# An antibody Fv against a Pseudomonas DUF2511 protein

The target is a DUF2511 domain-containing protein from Pseudomonas: MRFCLMFPAVLALAGCGGEGGVTVSHAEYGEKWPFTVEKVELACQDGPPSALAKTEDGKLYALNGSARSKASQNGWLDGRLISKPNPELPGTTMDYSEISARAMKLCPSYAG

The starting Fv, numbered sequentially along each chain: VH: QVQLQQSGSEMARPGASVKLPCKASGDSFSSYSFHWVKQRHGHGPEWIGNIYPKKDKTNYAEKFKNKVTLTVDRSSRTVYMHLSRLTSEDSAVYYCTRLDEVPYKTYWGQGTSLTVSS VL: DILMTQTPLSLPVSLGDQASISCRSSQNLVKDDGFFFLEWYLQRPGQSPKLLIYKVLLRASGVPDRFSGSGSGTDFTLKISRVEAEDLGIYYCFQAAGKSPTFGGGTKLEIK

Folding the sequences together gives this model.
């Protein structure tokens, strides 16, 4: 994970669709898709497991609490920025906990 | 390709009503919200209201709720804006727009120029 | 209703200049979760508005990376790193956080 800390924006390997990351998309999830982008590549930074989504522009978005706590030092954005608005509760966003759990399984220590 | 077809110009007399069409092309007409925006010449836009065709749900800005009614005809894939009790203050360009959430994007009609004069 | 005030009203530039456009809201648009719906639009002469930025900082699909948004609370900024001829027109900020969405009054980006 040293490379992720050194070159987060350039590493794109986790976000280079299909090159070792797990890509999830609007087409796969249909109406349950929670994001405002068509697809993301999932990643996980261990120690502790930090769930991430990478968009096509190379930005990384934190999907769980441990990712959010490491976000400023890693240059990650909050995953709620790319989440769809919740029309029932203005100012809130759609849930993405299922996708976060998928990302966490990419960390060896999660034992998924 | 998504396109929103609006009439180019409409003329009306004070006190009358008018019905402005917005015909949508493309897939899944019912899955999107449609919004209307008023823009008087030389002024910034004003949000009027929206409609969700699938749910028949409408919302209106307070300024317009007694002036405007939004309706949908699903078979013709057309959203209509009904303006009542027209005055010269209703002379403006009226835009129809569709909001897509994935990817997050808006599509705009070319606008209808409404002229209200005696 | 939330009032959106833009400055400057007119911004003369040369092609290639950096441009910065400000928008201020009459109410705090940031919630405790730190996210809200503020957008930037460009209306070129004789055209309909076009979405550039949503959620303060996210570029809409197909928008060049020379456009960036920033801000929080009541103060928001749109920046263009290198102005091109196609960028000329009137810029509007827009909020969808309150009960009724509202636009700013506009900033005209024009050649000196």
């Amino acid at each position: 994970m040293r490379f992720c800390l050194m070159f987060p924006a350039v590493l794109a390997l986790a976000g280079c669709g299909g090159e070792g990351g797990v890509t999830v998309s609007h087409a796969e999830y249909g109406e349950k898709w929670p994001f405002t982008v068509e697809k993301v590549e999932l990643a996980c930074q261990d120690g502790p497991p930090s769930a991430l989504a990478k968009t096509e522009d190379g930005k990384l978005y934190a999907l769980n609490g441990s990712a959010r706590s490491k976000a400023s030092q890693n240059g990650w954005l909050d995953g709620r920025l790319i989440s769809k608005p919740n029309p029932e509760l203005p100012g809130t966003t759609m849930d993405y906990s299922e996708i976060s759990a998928r990302a966490m399984k990419l960390c060896p220590s999660y034992a998924g | 390709q998504v396109q929103l077809q609006q009439s180019g110009s409409e003329m009306a007399r004070p006190g009358a009503s008018v019905k402005l069409p917005c015909k949508a092309s493309g897939d899944s007409f019912s899955s999107y919200s449609f919004h209307w925006v008023k823009q008087r010449h030389g002024h910034g836009p004003e949000w009027i209201g929206n409609i969700y065709p699938k749910k028949d749900k409408t919302n209106y800005a307070e300024k317009f709720k007694n002036k405007v009614t939004l309706t949908v005809d699903r078979s013709s894939r057309t959203v209509y804006m009904h303006l009542s009790r027209l005055t010269s203050e209703d002379s403006a360009v009226y835009y129809c727009t569709r909001l897509d959430e994935v990817p997050y994007k808006t599509y705009w009609g070319q606008g209808t120029s409404l002229t209200v004069s005696s | 209703d939330i009032l959106m005030t833009q400055t400057p009203l007119s911004l003369p530039v040369s092609l290639g200049d950096q441009a910065s456009i400000s928008c201020r809201s009459s109410q705090n648009l940031v919630k405790d979760d730190g996210f809200f719906f503020l957008e930037w639009y460009l209306q070129r002469p004789g055209q309909s508005p076009k979405l550039l930025i949503y959620k303060v900082l996210l570029r809409a699909s197909g928008v060049p990376d020379r456009f960036s948004g920033s801000g929080s609370g009541t103060d928001f900024t749109l920046k263009i790193s290198r102005v091109e001829a196609e960028d000329l027109g009137i810029y509007y900020c827009f909020q969808a956080a309150g009960k009724s969405p509202t636009f700013g009054g506009g900033t005209k980006l024009e050649i000196k």

All structures and binding effects here are computational predictions, and none comes from an experimental measurement.

## The light-chain loops and CDR-H3

Light-chain F35Y appears to leave predicted binding about the same. In the starting design, this CDR-L1 phenylalanine rests against target D78, R80 and L81. Tyrosine keeps the ring and adds a hydroxyl, so it could plausibly cover the same surface, but the variant has no reliable pose to confirm this. The starting design remains the incumbent.

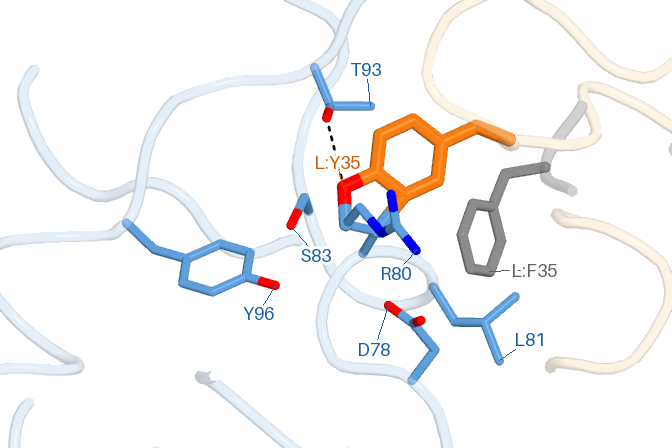
Light-chain F35Y beside target D78, R80, L81, S83, T93 and Y96, with the old side chain gray, the new one orange and target residues blue. Only one of the repeated predictions is pictured each time, with dashes for its possible hydrogen bonds; the text goes by what most predictions agree on, which may be fewer bonds.

With light-chain F35S, the modelled association seems to deteriorate, and the mutation is dropped. The pose is again uncertain. Since tyrosine is tolerated and serine is not, the position probably benefits from a large ring, which can shield target L81 and the aliphatic stem of R80.

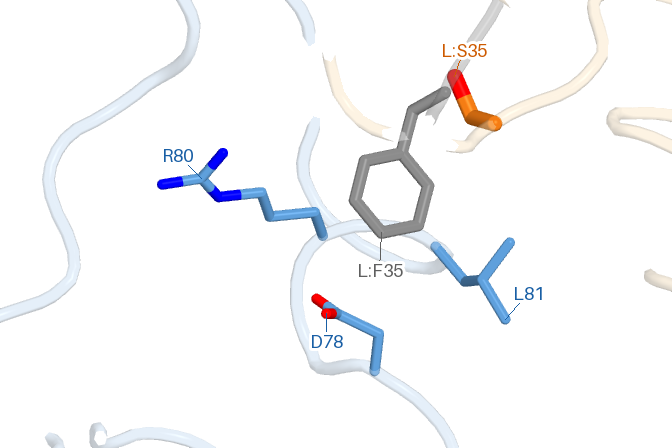
Light-chain F35S with target D78, R80 and L81.

The predicted call on heavy-chain P103A is reduced binding. This CDR-H3 proline only grazes target T36 and E38, and the alanine variant cannot be placed with confidence. Proline restricts the backbone, so its value may lie in positioning its neighbors: heavy-chain V102 nestles among target H26, W33, T36, V37, E38 and K84, while heavy-chain Y104 forms a main-chain hydrogen bond with target T36.

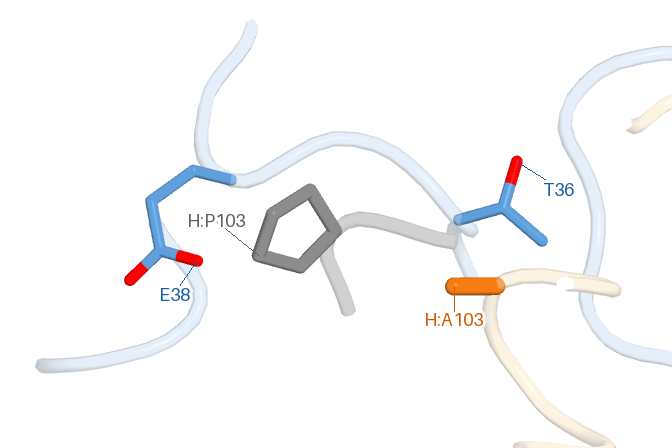
Heavy-chain P103A, laid onto the earlier design's pose, with target T36 and E38.

Light-chain L58F is computed to be unfavorable. The CDR-L2 leucine lies against target L81 and I82, a natural pairing of aliphatic side chains. Phenylalanine is also hydrophobic, but its larger, flat ring may fit less well. Without a dependable pose this remains an inference, and leucine stays.

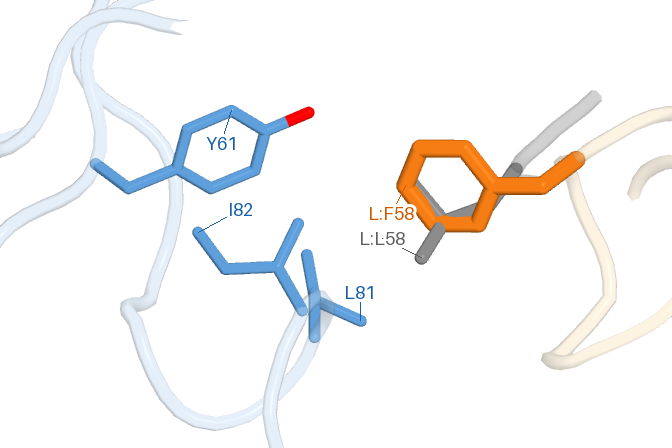
Light-chain L58F with target Y61, L81 and I82.

Against the target, heavy-chain P103Q is predicted to perform worse than the incumbent. Glutamine could in principle hydrogen-bond to target T36 or E38, but no trustworthy pose emerges. A small nonpolar replacement and a longer polar one both fall short, which supports the idea that proline shapes the loop.

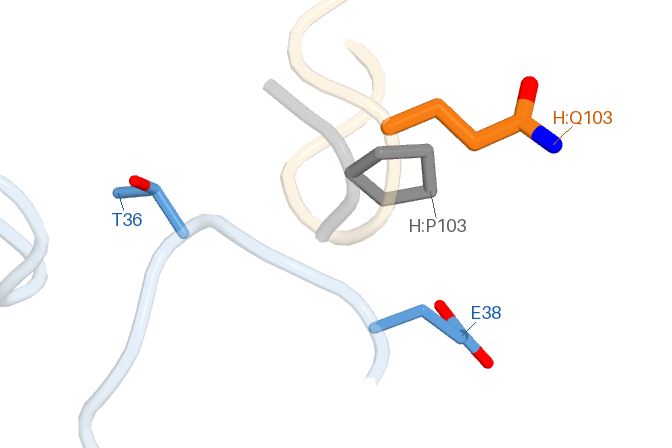
Heavy-chain P103Q, laid onto the earlier design's pose, with target T36 and E38.

## CDR-H1 and the meeting of CDR-H3 with CDR-L1

For heavy-chain S31D, we would expect stronger binding than the incumbent's, and this design takes its place. The CDR-H1 serine has no persistent target contact. The aspartate brings a negative charge near target E31, normally a liability, and heavy-chain V102 loses its packing against target T36. These contacts do not explain the gain.

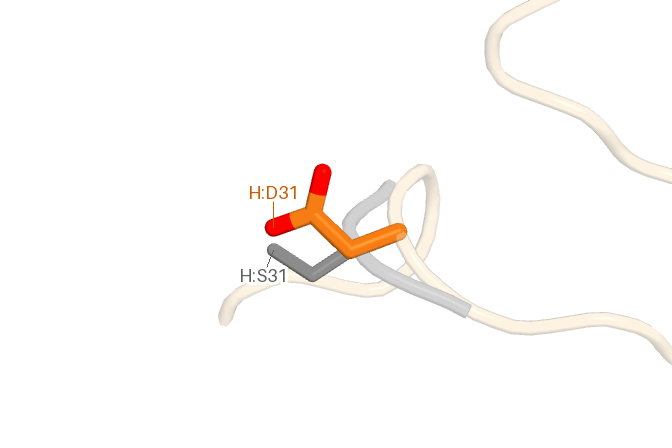
Heavy-chain S31D, with no target residue near enough to be drawn.

Heavy-chain E101Y together with light-chain F35Y/F37N appears to improve predicted binding greatly, and the design becomes the incumbent. In CDR-H3, the glutamate lay against target K84, whereas the tyrosine covers K84, P85 and P87. Aromatic faces stack well on proline rings, so this chemistry suits the loop. In CDR-L1, position 35 leaves target D78, R80 and L81 and has no stable partner, while position 37, previously out of contact, now brushes target G91.

The whole pose shifts. Heavy-chain S33 meets target P87, heavy-chain W47 meets target P90, and heavy-chain N50 hydrogen-bonds to the P87 backbone. In exchange, heavy-chain V102 leaves target W33, and both heavy-chain Y104 and light-chain Y54 lose their hydrogen bonds to target T36. The new hold on the proline-rich loop probably outweighs these losses. No single mutation can take the credit, although F35Y alone made little difference in the starting design.

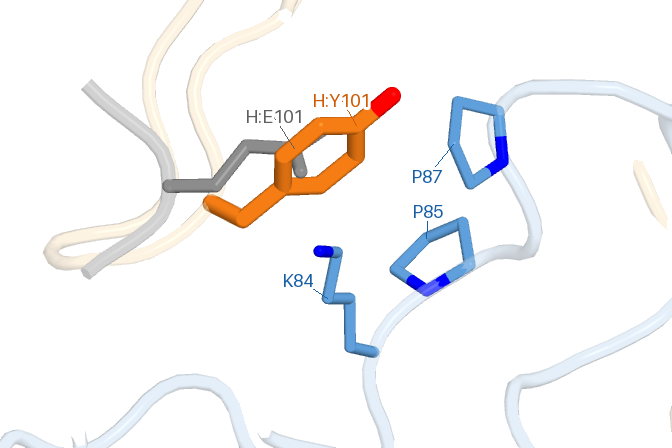
Heavy-chain E101Y with target K84, P85 and P87.

## In and around CDR-L1

With light-chain G34S, the computed association seems to weaken, so glycine is kept. The glycine has no regular target contact, and the serine makes only a glancing one with target G91. Meanwhile, heavy-chain S33, W47 and N50 lose their contacts with target P87 and P90. Glycine permits backbone angles that other residues resist, so replacing it may reshape CDR-L1 and disturb the docking of both chains.

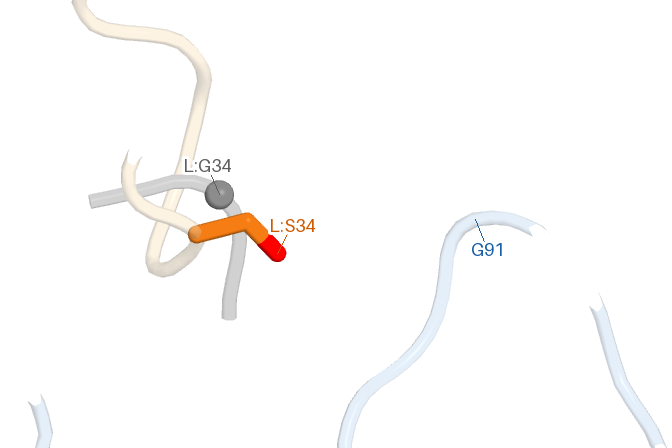
Light-chain G34S with target G91.

The prediction for light-chain L38M is essentially unchanged binding. Neither leucine nor methionine makes lasting contact with the target from this CDR-L1 position. An exchange between similarly sized hydrophobic residues seems to be tolerated here, and the incumbent stands.

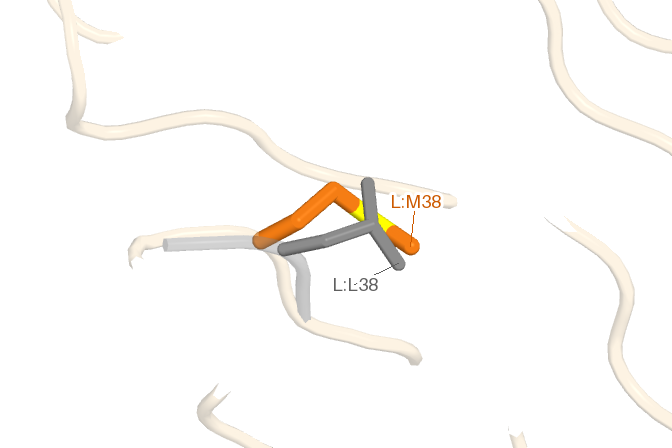
Light-chain L38M, with no target residue within drawing range.

Heavy-chain N59F/Y104F combined with light-chain D32T is computed to be strongly unfavorable. In CDR-H2, N59 hydrogen-bonds to the backbone of target E88 and lies against P90. Phenylalanine cannot make that bond and keeps neither contact. The ring at heavy-chain 104 trades target P85 for T36, and light-chain 32 just skims target R80 as either residue.

Heavy-chain V102 regains target W33, but heavy-chain S33, W47 and N50 again release target P87 and P90. Losing the asparagine is a plausible cause, though its effect cannot be separated from the other mutations. None is carried forward.

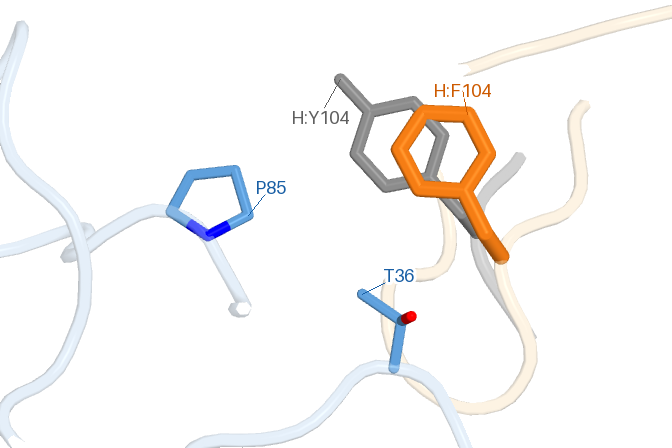
Heavy-chain Y104F with target T36 and P85.

Against the target, light-chain N37Y is predicted to fare worse than the incumbent. The asparagine's faint contact with target G91 disappears, and the pose moves. Features of the starting design return: heavy-chain V102 on target W33, the main-chain bond from heavy-chain Y104 to target T36, and light-chain 35 on target L81. Heavy-chain S33, W47 and N50 let go of target P87 and P90.

Both phenylalanine and tyrosine at light-chain 37 therefore accompany the older arrangement. This suggests that an aromatic ring here hinders engagement of the proline-rich loop, and asparagine is retained.

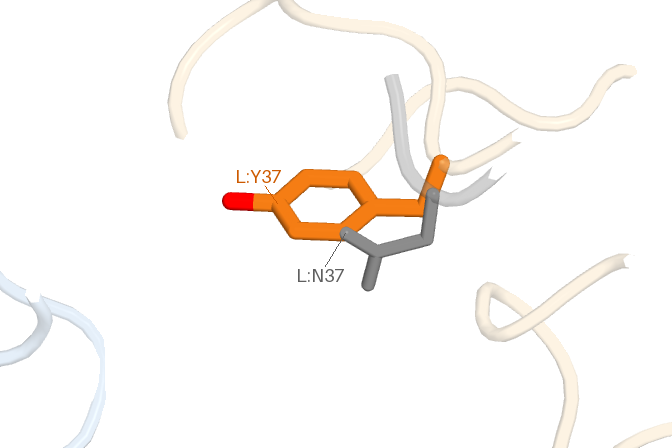
Light-chain N37Y, with the old binder laid onto the new pose and no target residue close enough to be drawn.

## The base of CDR-H3, CDR-H2 and CDR-L3

For heavy-chain L99E, we would expect much stronger binding, and this design becomes the incumbent. Leucine and glutamate alike make only marginal contact with target P85 from this CDR-H3 position. Elsewhere, light-chain Y35 gains packing against target T93, and light-chain F36 loses target D78. The glutamate may act indirectly by settling the surrounding loops, but the contacts do not account for so large an effect.

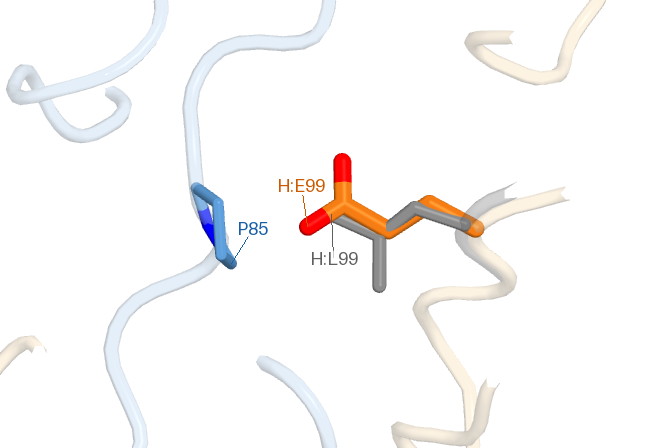
Heavy-chain L99E with target P85.

Heavy-chain Y52W appears to impair predicted binding, and tyrosine stays. Both rings lie against target P87 and E88 from CDR-H2, so the change in partners is nil and offers no explanation. The bulkier indole may fit less comfortably, or the tyrosine hydroxyl may suit this acidic surface better.

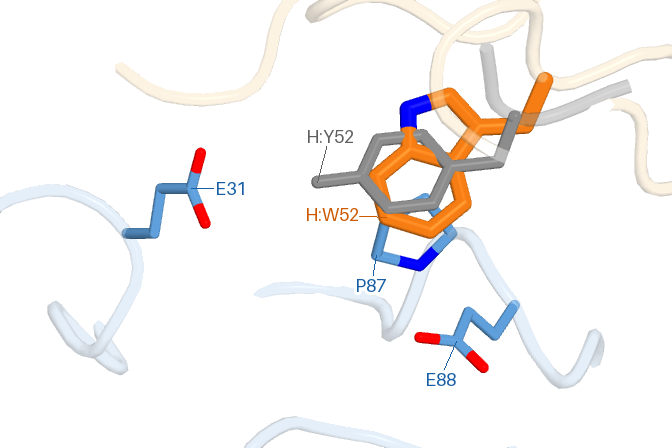
Heavy-chain Y52W with target E31, P87 and E88.

With light-chain A96T, the modelled association seems to hold. The CDR-L3 alanine forms a main-chain hydrogen bond with target G91, which fades to a light touch with threonine. Light-chain Y35 also leaves target G91, T92 and T93, while light-chain F36 recovers target D78. The similar outcome suggests that CDR-L1 has more than one workable position. The incumbent is unchanged.

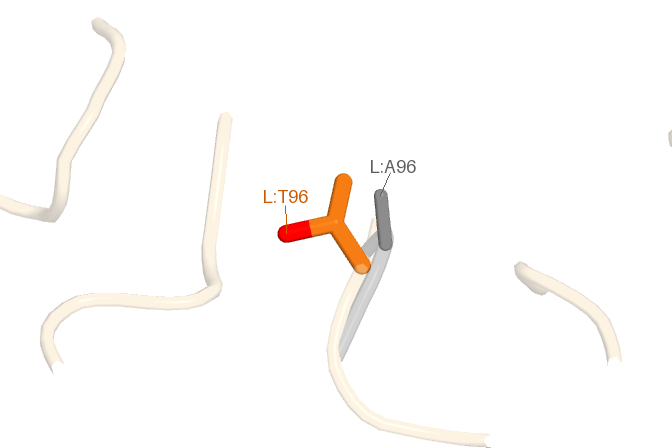
Light-chain A96T, with no target residue close enough to be shown.

## The assembled interface

The best design carries heavy-chain S31D/L99E/E101Y and light-chain F35Y/F37N. It is predicted to bind far better than the starting design, and its interface is modelled with confidence.

Its sequence is: VH: QVQLQQSGSEMARPGASVKLPCKASGDSFSDYSFHWVKQRHGHGPEWIGNIYPKKDKTNYAEKFKNKVTLTVDRSSRTVYMHLSRLTSEDSAVYYCTREDYVPYKTYWGQGTSLTVSS VL: DILMTQTPLSLPVSLGDQASISCRSSQNLVKDDGYFNLEWYLQRPGQSPKLLIYKVLLRASGVPDRFSGSGSGTDFTLKISRVEAEDLGIYYCFQAAGKSPTFGGGTKLEIK

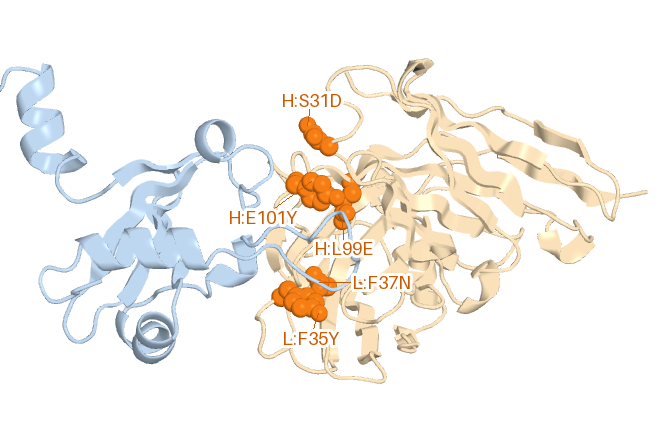
The whole final complex, with the target pale blue, the binder pale orange and side chains that differ from the start as orange spheres.

Above all, the predictions favor a binder that embraces the target loop from K84 to T93. Aromatic side chains suit its prolines: heavy-chain Y101 on P85 and P87, Y52 on P87, and W47 on P90. Its backbone suits compact polar partners, with heavy-chain N50 bonding to P87 and N59 to E88. Light-chain Y35 covers target G91 to T93, although that contact seems exchangeable.

Around this loop, target E31 pairs with positive charge from heavy-chain K54 and K55. Heavy-chain V102 supplies a small hydrophobic group against target H26 and T36 to E38. Helical target L81 takes nonpolar packing from light-chain F36, L57 and L58, while light-chain K55 hydrogen-bonds to the backbone of target R80 and S83.

The predictions also favor residues with little direct contact: heavy-chain D31, E99 and P103, and light-chain G34 and N37. They argue against an aromatic ring at light-chain 37, tryptophan at heavy-chain 52 and, in the starting design, serine at light-chain 35 or phenylalanine at light-chain 58. Most consistently, they disfavor mutations that loosen the heavy chain's hold on target P87 and P90, even when other contacts form in return.